Shaping a minibinder against inactive ribonuclease-like protein 9

A phenylalanine on a loop of inactive ribonuclease-like protein 9 lay against the second helix of a 91-residue, three-helix minibinder, offering an aromatic surface in a partly charged patch. Elsewhere, the target presented a leucine-rich helix near its N-terminus and another helix bearing aromatic side chains. All structures and effects on binding described here were computed, not measured.

Target sequence: MLLTAHPLLLLLLLLQSLKPLQFFREESNFYLPPDVEEEFEDYVEEVLGTGATRPPTKEKFIRFTIIQPGRPLLDNYYCTDTIKDRNVHHRFKCVKEHYFLLTPYDELKQSCRHRYVQCKNGVRKCNMSKNLVEGLYCKLIAGTQMPECTFESTYKRGYAFITCQWEDRIQELVPDNVDDISMPTENEIESDDYILPEPIDPSEDDLGWSVSPSPL

Starting binder: MSIIERLYAEMIEKMIKLKELLDEVRRKGRISTDDKQRILRTIDEARQLLSELAKREPEITPEIQRAFLKKFLEISQDVFAKYYEQKRREQ

Predicted structure:
Amino acid sequence: MLLTAHPLLLLLLLLQSLKPLQFFREESNFYLPPDVEEEFEDYVEEVLGTGATRPPTKEKFIRFTIIQPGRPLLDNYYCTDTIKDRNVHHRFKCVKEHYFLLTPYDELKQSCRHRYVQCKNGVRKCNMSKNLVEGLYCKLIAGTQMPECTFESTYKRGYAFITCQWEDRIQELVPDNVDDISMPTENEIESDDYILPEPIDPSEDDLGWSVSPSPL
Amino acid sequence: MSIIERLYAEMIEKMIKLKELLDEVRRKGRISTDDKQRILRTIDEARQLLSELAKREPEITPEIQRAFLKKFLEISQDVFAKYYEQKRREQ
């Protein structure tokens, strides 16, 4: 059996051929940039551990979701570029859909204290943002693996529907995912807490405000 | 060819691919986001093959798998460092 003796040693010897200039120093000045080191530790935990057992942290949610003013929201390449630049994926698989929000994080976080509403899929509970937000809906139209993922970018204006989770490390309830950007249904309109933009309300009971699997 | 031999051959192929990606980027002197992602994806594919080998080779422990992943990132370090330096300049 040619490969039975020391497979680890064979692989290590093959790894030696990958380093272009091998001045063997006893002390390696191996440093990853902080951003790469964080990605590496997250990656190792995800693929070598039990998988993602906790929601994204505050910093990861901000990186994946919160965009700043500057680039036009009608730019057709916005989603493709930004998903790539912010490393939005699971194990390099193209996400099927994704949301970006043009909103201050602290305003969005306040939504975690509001009443629960039904998410688009109907299974989970969501929090609706207090104010209208602008953002992007990204839908995969080509590719299977990063960086070869192409998205359709769609401008959205509406209330953000988010999920929130308790983050023990900072002792705060924080957003962990965006479920939808839409105008409220009949159920959300019945909330007594805030004034909604009334003229955009869809037909209240014609197709149903949605007993469907929509996240509301 | 046995399943184990096939997995080792695929592993060698991914390591050669990683070398080719790193050499090309070092030669160009610029690193795109696409290059970074292709390098990391190739490392992940090699890690997945090592995981499949570990199912059949008890000597390949989780600690050894993690050590290989760390080594793959270590040999790519100069490329990643340059990528993030370029990103800071372009802001």
């Amino acid at each position: 059996m040619l490969l039975t003796a020391h497979p680890l040693l064979l692989l290590l010897l093959l790894l030696q051929s990958l380093k272009p200039l091998q001045f063997f120093r006893e002390e390696s000045n191996f440093y990853l940039p902080p951003d790469v080191e964080e990605e590496f530790e997250d990656y190792v935990e995800e693929v070598l551990g039990t998988g993602a057992t906790r929601p994204p942290t505050k910093e990861k949610f901000i990186r994946f979701t919160i965009i700043q003013p500057g680039r036009p929201l009608l730019d057709n390449y916005y989603c493709t570029d930004t998903i790539k630049d912010r490393n939005v994926h699971h194990r390099f698989k193209c996400v099927k859909e994704h949301y970006f929000l043009l909103t201050p994080y602290d305003e969005l976080k306040q939504s975690c204290r509001h009443r629960y509403v039904q998410c688009k899929n109907g299974v989970r509970k969501c929090n609706m943002s207090k104010n209208l937000v602008e953002g992007l809906y990204c839908k995969l139209i080509a590719g299977t693996q990063m960086p070869e993922c192409t998205f359709e970018s769609t401008y959205k204006r509406g209330y953000a529907f988010i999920t929130c989770q308790w983050e023990d490390r900072i002792q705060e309830l924080v957003p962990d995912n965006v479920d939808d950007i839409s105008m409220p249904t009949e159920n959300e309109i019945e909330s007594d807490d805030y004034i909604l933009p009334e003229p955009i309300d869809p037909s209240e009971d014609d197709l149903g405000w949605s007993v469907s699997p929509s996240p509301l | 060819m046995s399943i184990i031999e096939r997995l080792y051959a695929e592993m060698i192929e991914k390591m050669i691919k990683l070398k080719e990606l790193l050499d090309e980027v070092r030669r160009k002197g610029r690193i795109s986001t696409d290059d970074k992602q292709r390098i990391l994806r190739t490392i992940d594919e090699a890690r997945q093959l090592l995981s499949e080998l570990a199912k059949r080779e008890p000597e390949i422990t989780p600690e050894i798998q993690r050590a290989f992943l760390k080594k793959f990132l270590e040999i790519s370090q100069d490329v990643f460092a340059k990528y993030y330096e370029q990103k800071r300049r372009e802001q």

That phenylalanine, the target's Phe92, touched binder residues Leu40, Arg41 and Asp44, while binder helices 1 and 3 covered the leucines. Each mutant was made from the best binder so far, called the reference.

Lys19Arg + Tyr84Phe left predicted binding about the same. The binder's Lys19, on helix 1, had rested against the target's Leu18, and its Tyr84, on helix 3, against target residues Pro33, Asp35 and Val36. Neither replacement kept a steady contact, suggesting that these interactions contributed little. The starting design remained the reference.

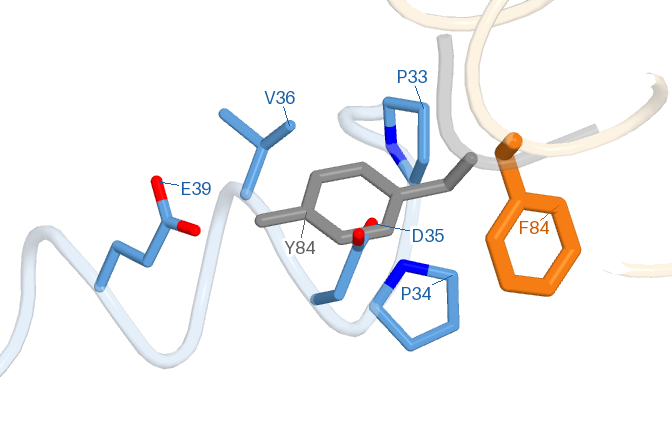
Tyr84Phe near target residues Pro33, Asp35 and Val36, with the old side chain in gray, the new one in orange and the target's residues in blue. Each close-up shows one of several predicted models, with close polar atoms joined by dashes; the discussion ignores those that don't recur across predictions.

With Arg47His, computed binding went up, and this mutant became the reference. The arginine on helix 2 had lain against the target's Tyr43 and Val47, whereas the histidine had no consistent partner. The binder's Leu73 picked up Tyr43 instead, but the contacts did not clearly explain the gain.

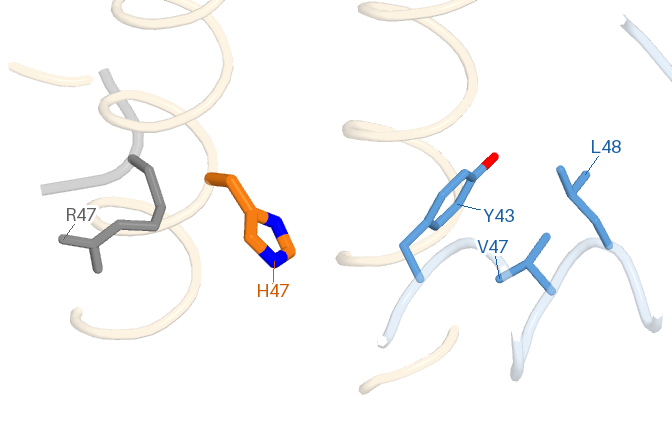
Arg47His beside the target's Tyr43, Val47 and Leu48.

Arg41Lys + Leu50Glu, both on helix 2, sharply reduced predicted binding, and the binder could not be placed reliably. Its Arg41 had touched the target's Phe92 and Gln145, hydrogen-bonded to the backbone of Met146 and formed a salt bridge with Glu148. Its Leu50 had only grazed the target's Leu11. Lysine lacks arginine's broad hydrogen-bonding group, and glutamate would put a charge near a greasy surface, so either could have been responsible.

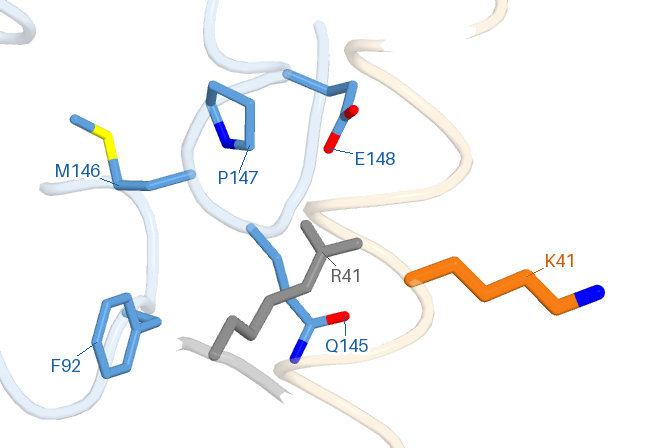
Arg41Lys, laid onto the earlier design's pose, with the target's Phe92, Met146 and Glu148.

Arg26Trp + Leu40Tyr + Arg66Lys sent computed binding far down, again leaving the binder's position uncertain. Neither arginine, on helices 1 and 3 respectively, had held a steady target contact, while Leu40 on helix 2 had leaned on the target's Phe92. A tyrosine may have crowded that spot, though its effect could not be separated from the others.

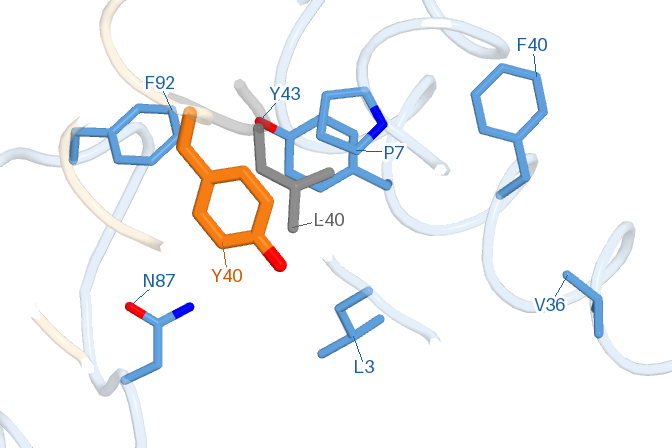
Leu40Tyr with target residues including Phe40, Tyr43, Asn87 and Phe92.

Gln37Phe + Gln77Arg greatly improved predicted binding, and both mutations were carried forward. On helix 2, Gln37 had hydrogen-bonded to the target's Asn87 and the backbone of Lys84. Phenylalanine gave up those bonds, kept contact with the target's Met146 and Pro147, and also nestled against Lys84, His89 and Phe92, surroundings that plausibly suited an aromatic ring. On helix 3, Gln77 had merely brushed the target's Phe30 and Leu32, whereas arginine formed a salt bridge with its Glu39. The binder also shifted, and neither mutation could be credited alone.

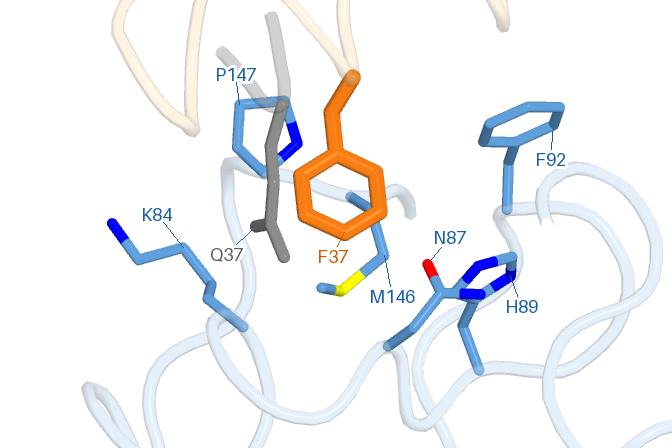
Gln37Phe among the target's Lys84, Asn87, His89, Phe92, Met146 and Pro147.

Ile60Ala + Arg77His + Lys82Met raised computed binding and became the new reference. Binder position 60, in a loop, skimmed the target's Leu8 both before and after. On helix 3, His77 traded the salt bridge for contact with the target's Leu32 and Phe40. Lys82 had touched the target's Phe24 and hydrogen-bonded to its backbone; methionine lost the bond but settled among the target's Leu21, Phe23 and Phe24. The pose shifted again, and broader nonpolar packing may have outweighed the lost polar interactions.

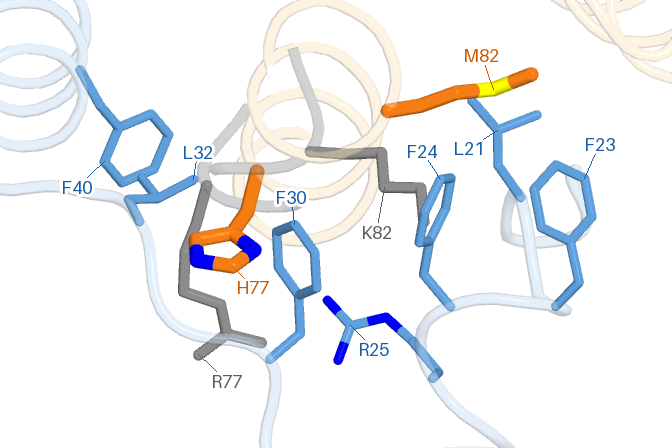
Arg77His and Lys82Met with the target's Leu21, Phe23, Phe24, Leu32 and Phe40.

For Leu18Arg + Arg38Tyr, predicted binding was reduced. The binder's Leu18, on helix 1, had met the target's own Leu18, a contact that arginine did not maintain. On helix 2, Tyr38 stayed against the target's Pro147 but replaced a salt bridge to Glu148 with a hydrogen bond. The cost could have come from losing the leucine pairing, the charge pairing or both.

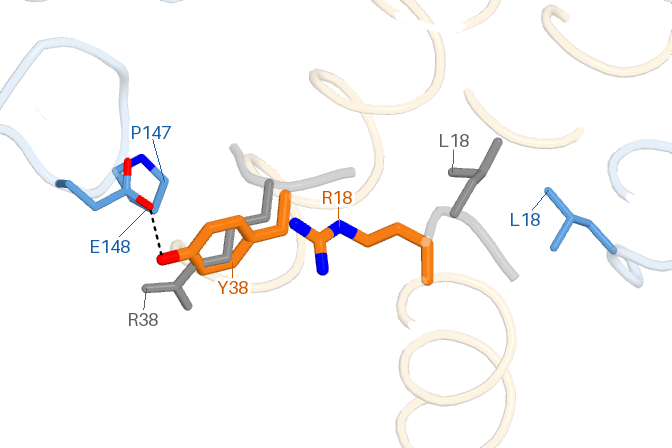
Arg38Tyr and Leu18Arg with the target's Leu18, Pro147 and Glu148.

Asp34Leu + Phe68Val brought computed binding down. Leucine at position 34 on helix 2 still touched the target's Pro147 but could not reproduce aspartate's salt bridge with Lys84. On helix 3, Phe68 had spanned the target's Leu11 and Leu15, and the smaller valine reached only Leu15. This mutant alone could not show which loss mattered.

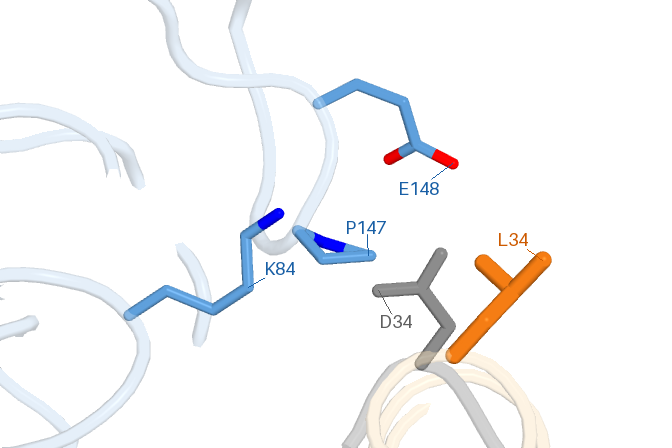
Asp34Leu beside the target's Lys84, Pro147 and Glu148.

Ser76Tyr caused a large drop in predicted binding. The serine on helix 3 had sat against the target's Tyr43 and hydrogen-bonded to it. Tyrosine touched the target's Phe40 and Tyr43 but lost that bond. The binder's Leu40 also left Tyr43, and its Leu69 and Phe72 left the target's Leu48, as though the bulky ring had pushed the surfaces apart.

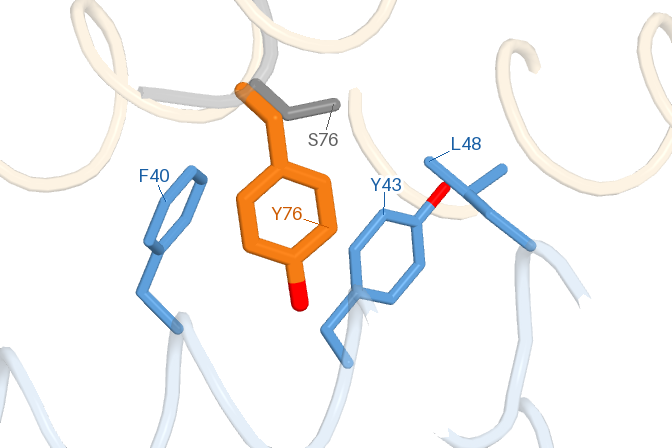
Ser76Tyr with the target's Phe40, Tyr43 and Leu48.

After Glu74Asp + Phe80Tyr + Lys87Asp, all on helix 3, predicted binding was essentially unchanged, and the reference stayed. Position 74 went from no steady contact to a faint one with the target's Arg25. The ring at 80 kept the target's Glu39, Phe40 and Tyr43 while exchanging Val36 for Leu32. Position 87 lost its salt bridge with the target's Asp85, which suggested that this pairing was dispensable.

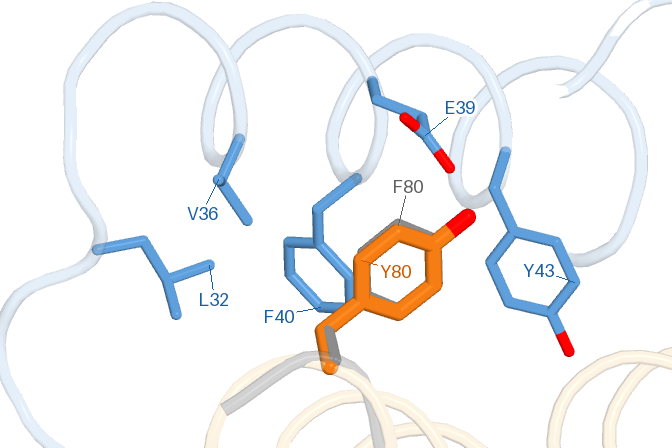
Phe80Tyr among the target's Leu32, Val36, Glu39, Phe40 and Tyr43.

Phe68Val by itself held computed binding about level and was not kept. As before, valine retained the target's Leu15 and lost Leu11, while the binder's Ile12 gained the target's Leu14. Because the smaller side chain was tolerated, the earlier decline with Asp34Leu + Phe68Val pointed to Asp34Leu, probably through its lost salt bridge.

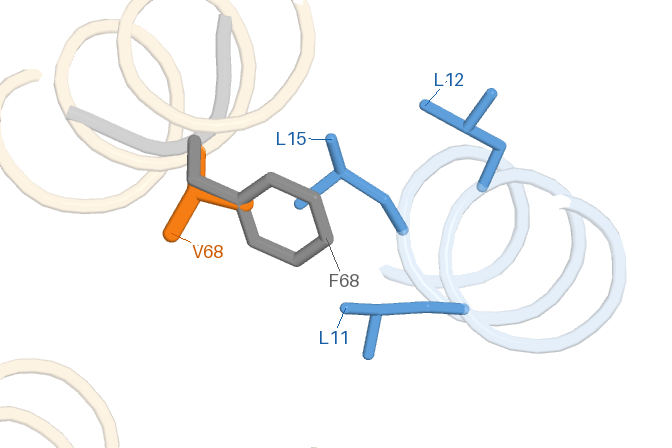
Phe68Val beside the target's Leu11, Leu12 and Leu15.

Phe37Tyr + His47Arg made no appreciable difference to predicted binding, so the reference stood. Tyr37 preserved most of phenylalanine's packing and added hydrogen bonds to the target's Asn87 and the backbone of Lys84. Arg47 still touched the target's Leu48 but lacked the bond that histidine had by then formed to the backbone of Val47. These helix 2 mutations may each have been neutral, or they may have offset one another.

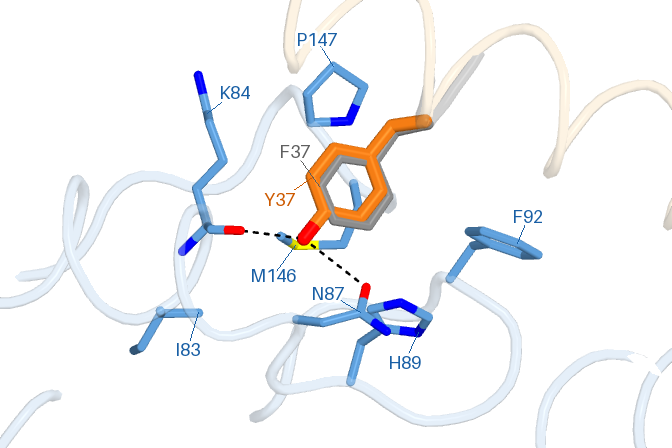
Phe37Tyr with target residues including Lys84, Asn87, His89 and Phe92.

With Ile75Phe, computed binding fell steeply. The isoleucine on helix 3 had rested on the target's Leu18, but phenylalanine met the target's Leu14 in a different overall pose. Both side chains are hydrophobic, so size or shape was the likelier problem.

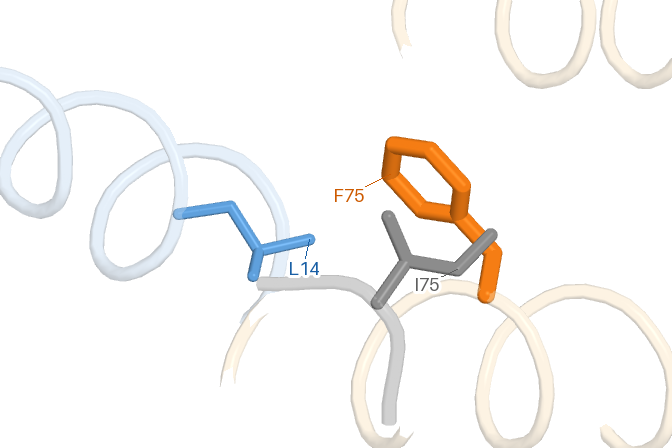
Ile75Phe near the target's Leu14, with the old binder laid onto the new pose.

Ile12Leu + Arg41Lys + Val79Ile strongly reduced predicted binding, and the binder adopted a different pose. Position 12 on helix 1 lost the target's Leu10 and Leu11, and position 79 on helix 3 lost a marginal contact with its Leu21. Lys41 kept the target's Phe92 and the bond to the Met146 backbone, but not Gln145 or the Glu148 salt bridge. Arg41Lys had now appeared in two large declines, making it a suspect, although it was not tested alone.

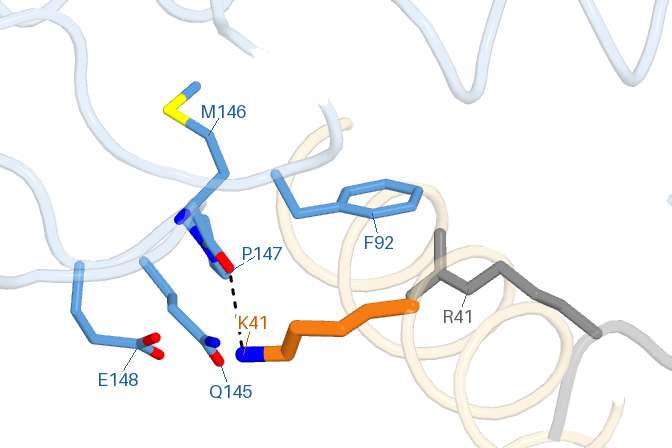
Arg41Lys with the target's Phe92, Gln145, Met146 and Glu148, the old binder laid onto the new pose.

Leu69Asn lowered computed binding. The leucine on helix 3 had packed against the target's Leu48, whereas asparagine found no lasting partner and the binder sat differently. A polar amide was probably a poor match for that hydrophobic neighbor.

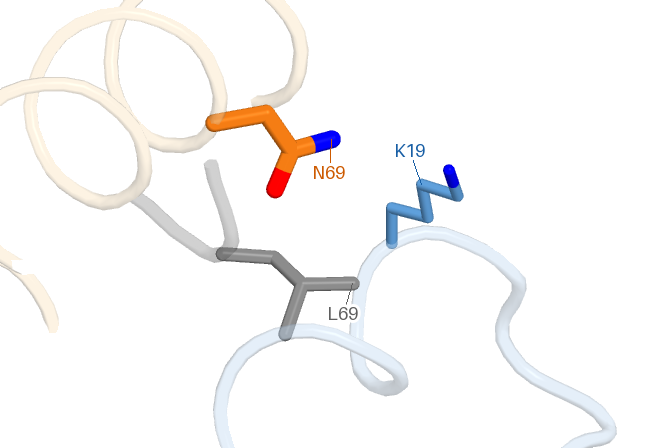
Leu69Asn with the target's Lys19, the old binder laid onto the new pose.

The best design overall was the reference established by Ile60Ala + Arg77His + Lys82Met. Relative to the start it carried Gln37Phe + Arg47His + Ile60Ala + Gln77His + Lys82Met, with much improved predicted binding and a confidently modelled interface.

Final binder: MSIIERLYAEMIEKMIKLKELLDEVRRKGRISTDDKFRILRTIDEAHQLLSELAKREPEATPEIQRAFLKKFLEISHDVFAMYYEQKRREQ

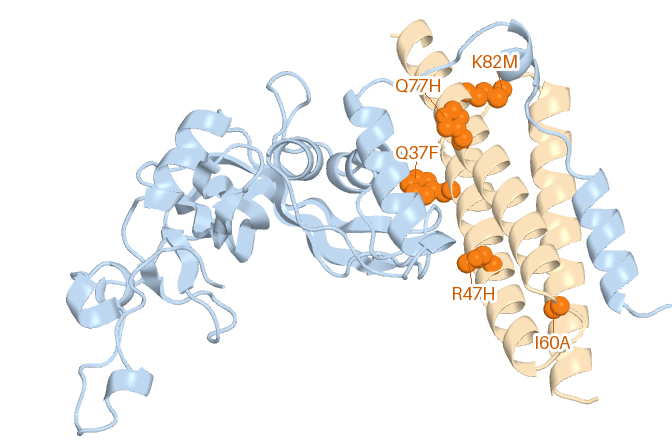
The final complex, with the target in pale blue, the binder in pale orange and side chains that differ from the start as orange spheres.

On binder helix 2, the predictions favored an aromatic ring at position 37, against the target's His89, Phe92, Met146 and Pro147, with complementary charges around it. Aspartate at 34 paired with the target's Lys84, and arginines at 38 and 41 with its Glu148. Histidine at 47 helped when introduced alone. On helix 3, the favored design placed His77 against the target's Leu32 and Phe40, and Met82 against its Leu21, Phe23 and Phe24. Apart from position 47, these preferences rested on mutations made in groups.

Single mutations supported keeping a small hydrogen-bonding serine at binder position 76 for the target's Tyr43, isoleucine at 75 for its Leu18, and leucine at 69 for its Leu48. Binder positions 68, 74, 80 and 87 tolerated the substitutions tried. The predictions argued against bulky rings at 75 or 76 and a polar side chain at 69, and, less directly, against giving up the salt bridges from 34, 38 and 41.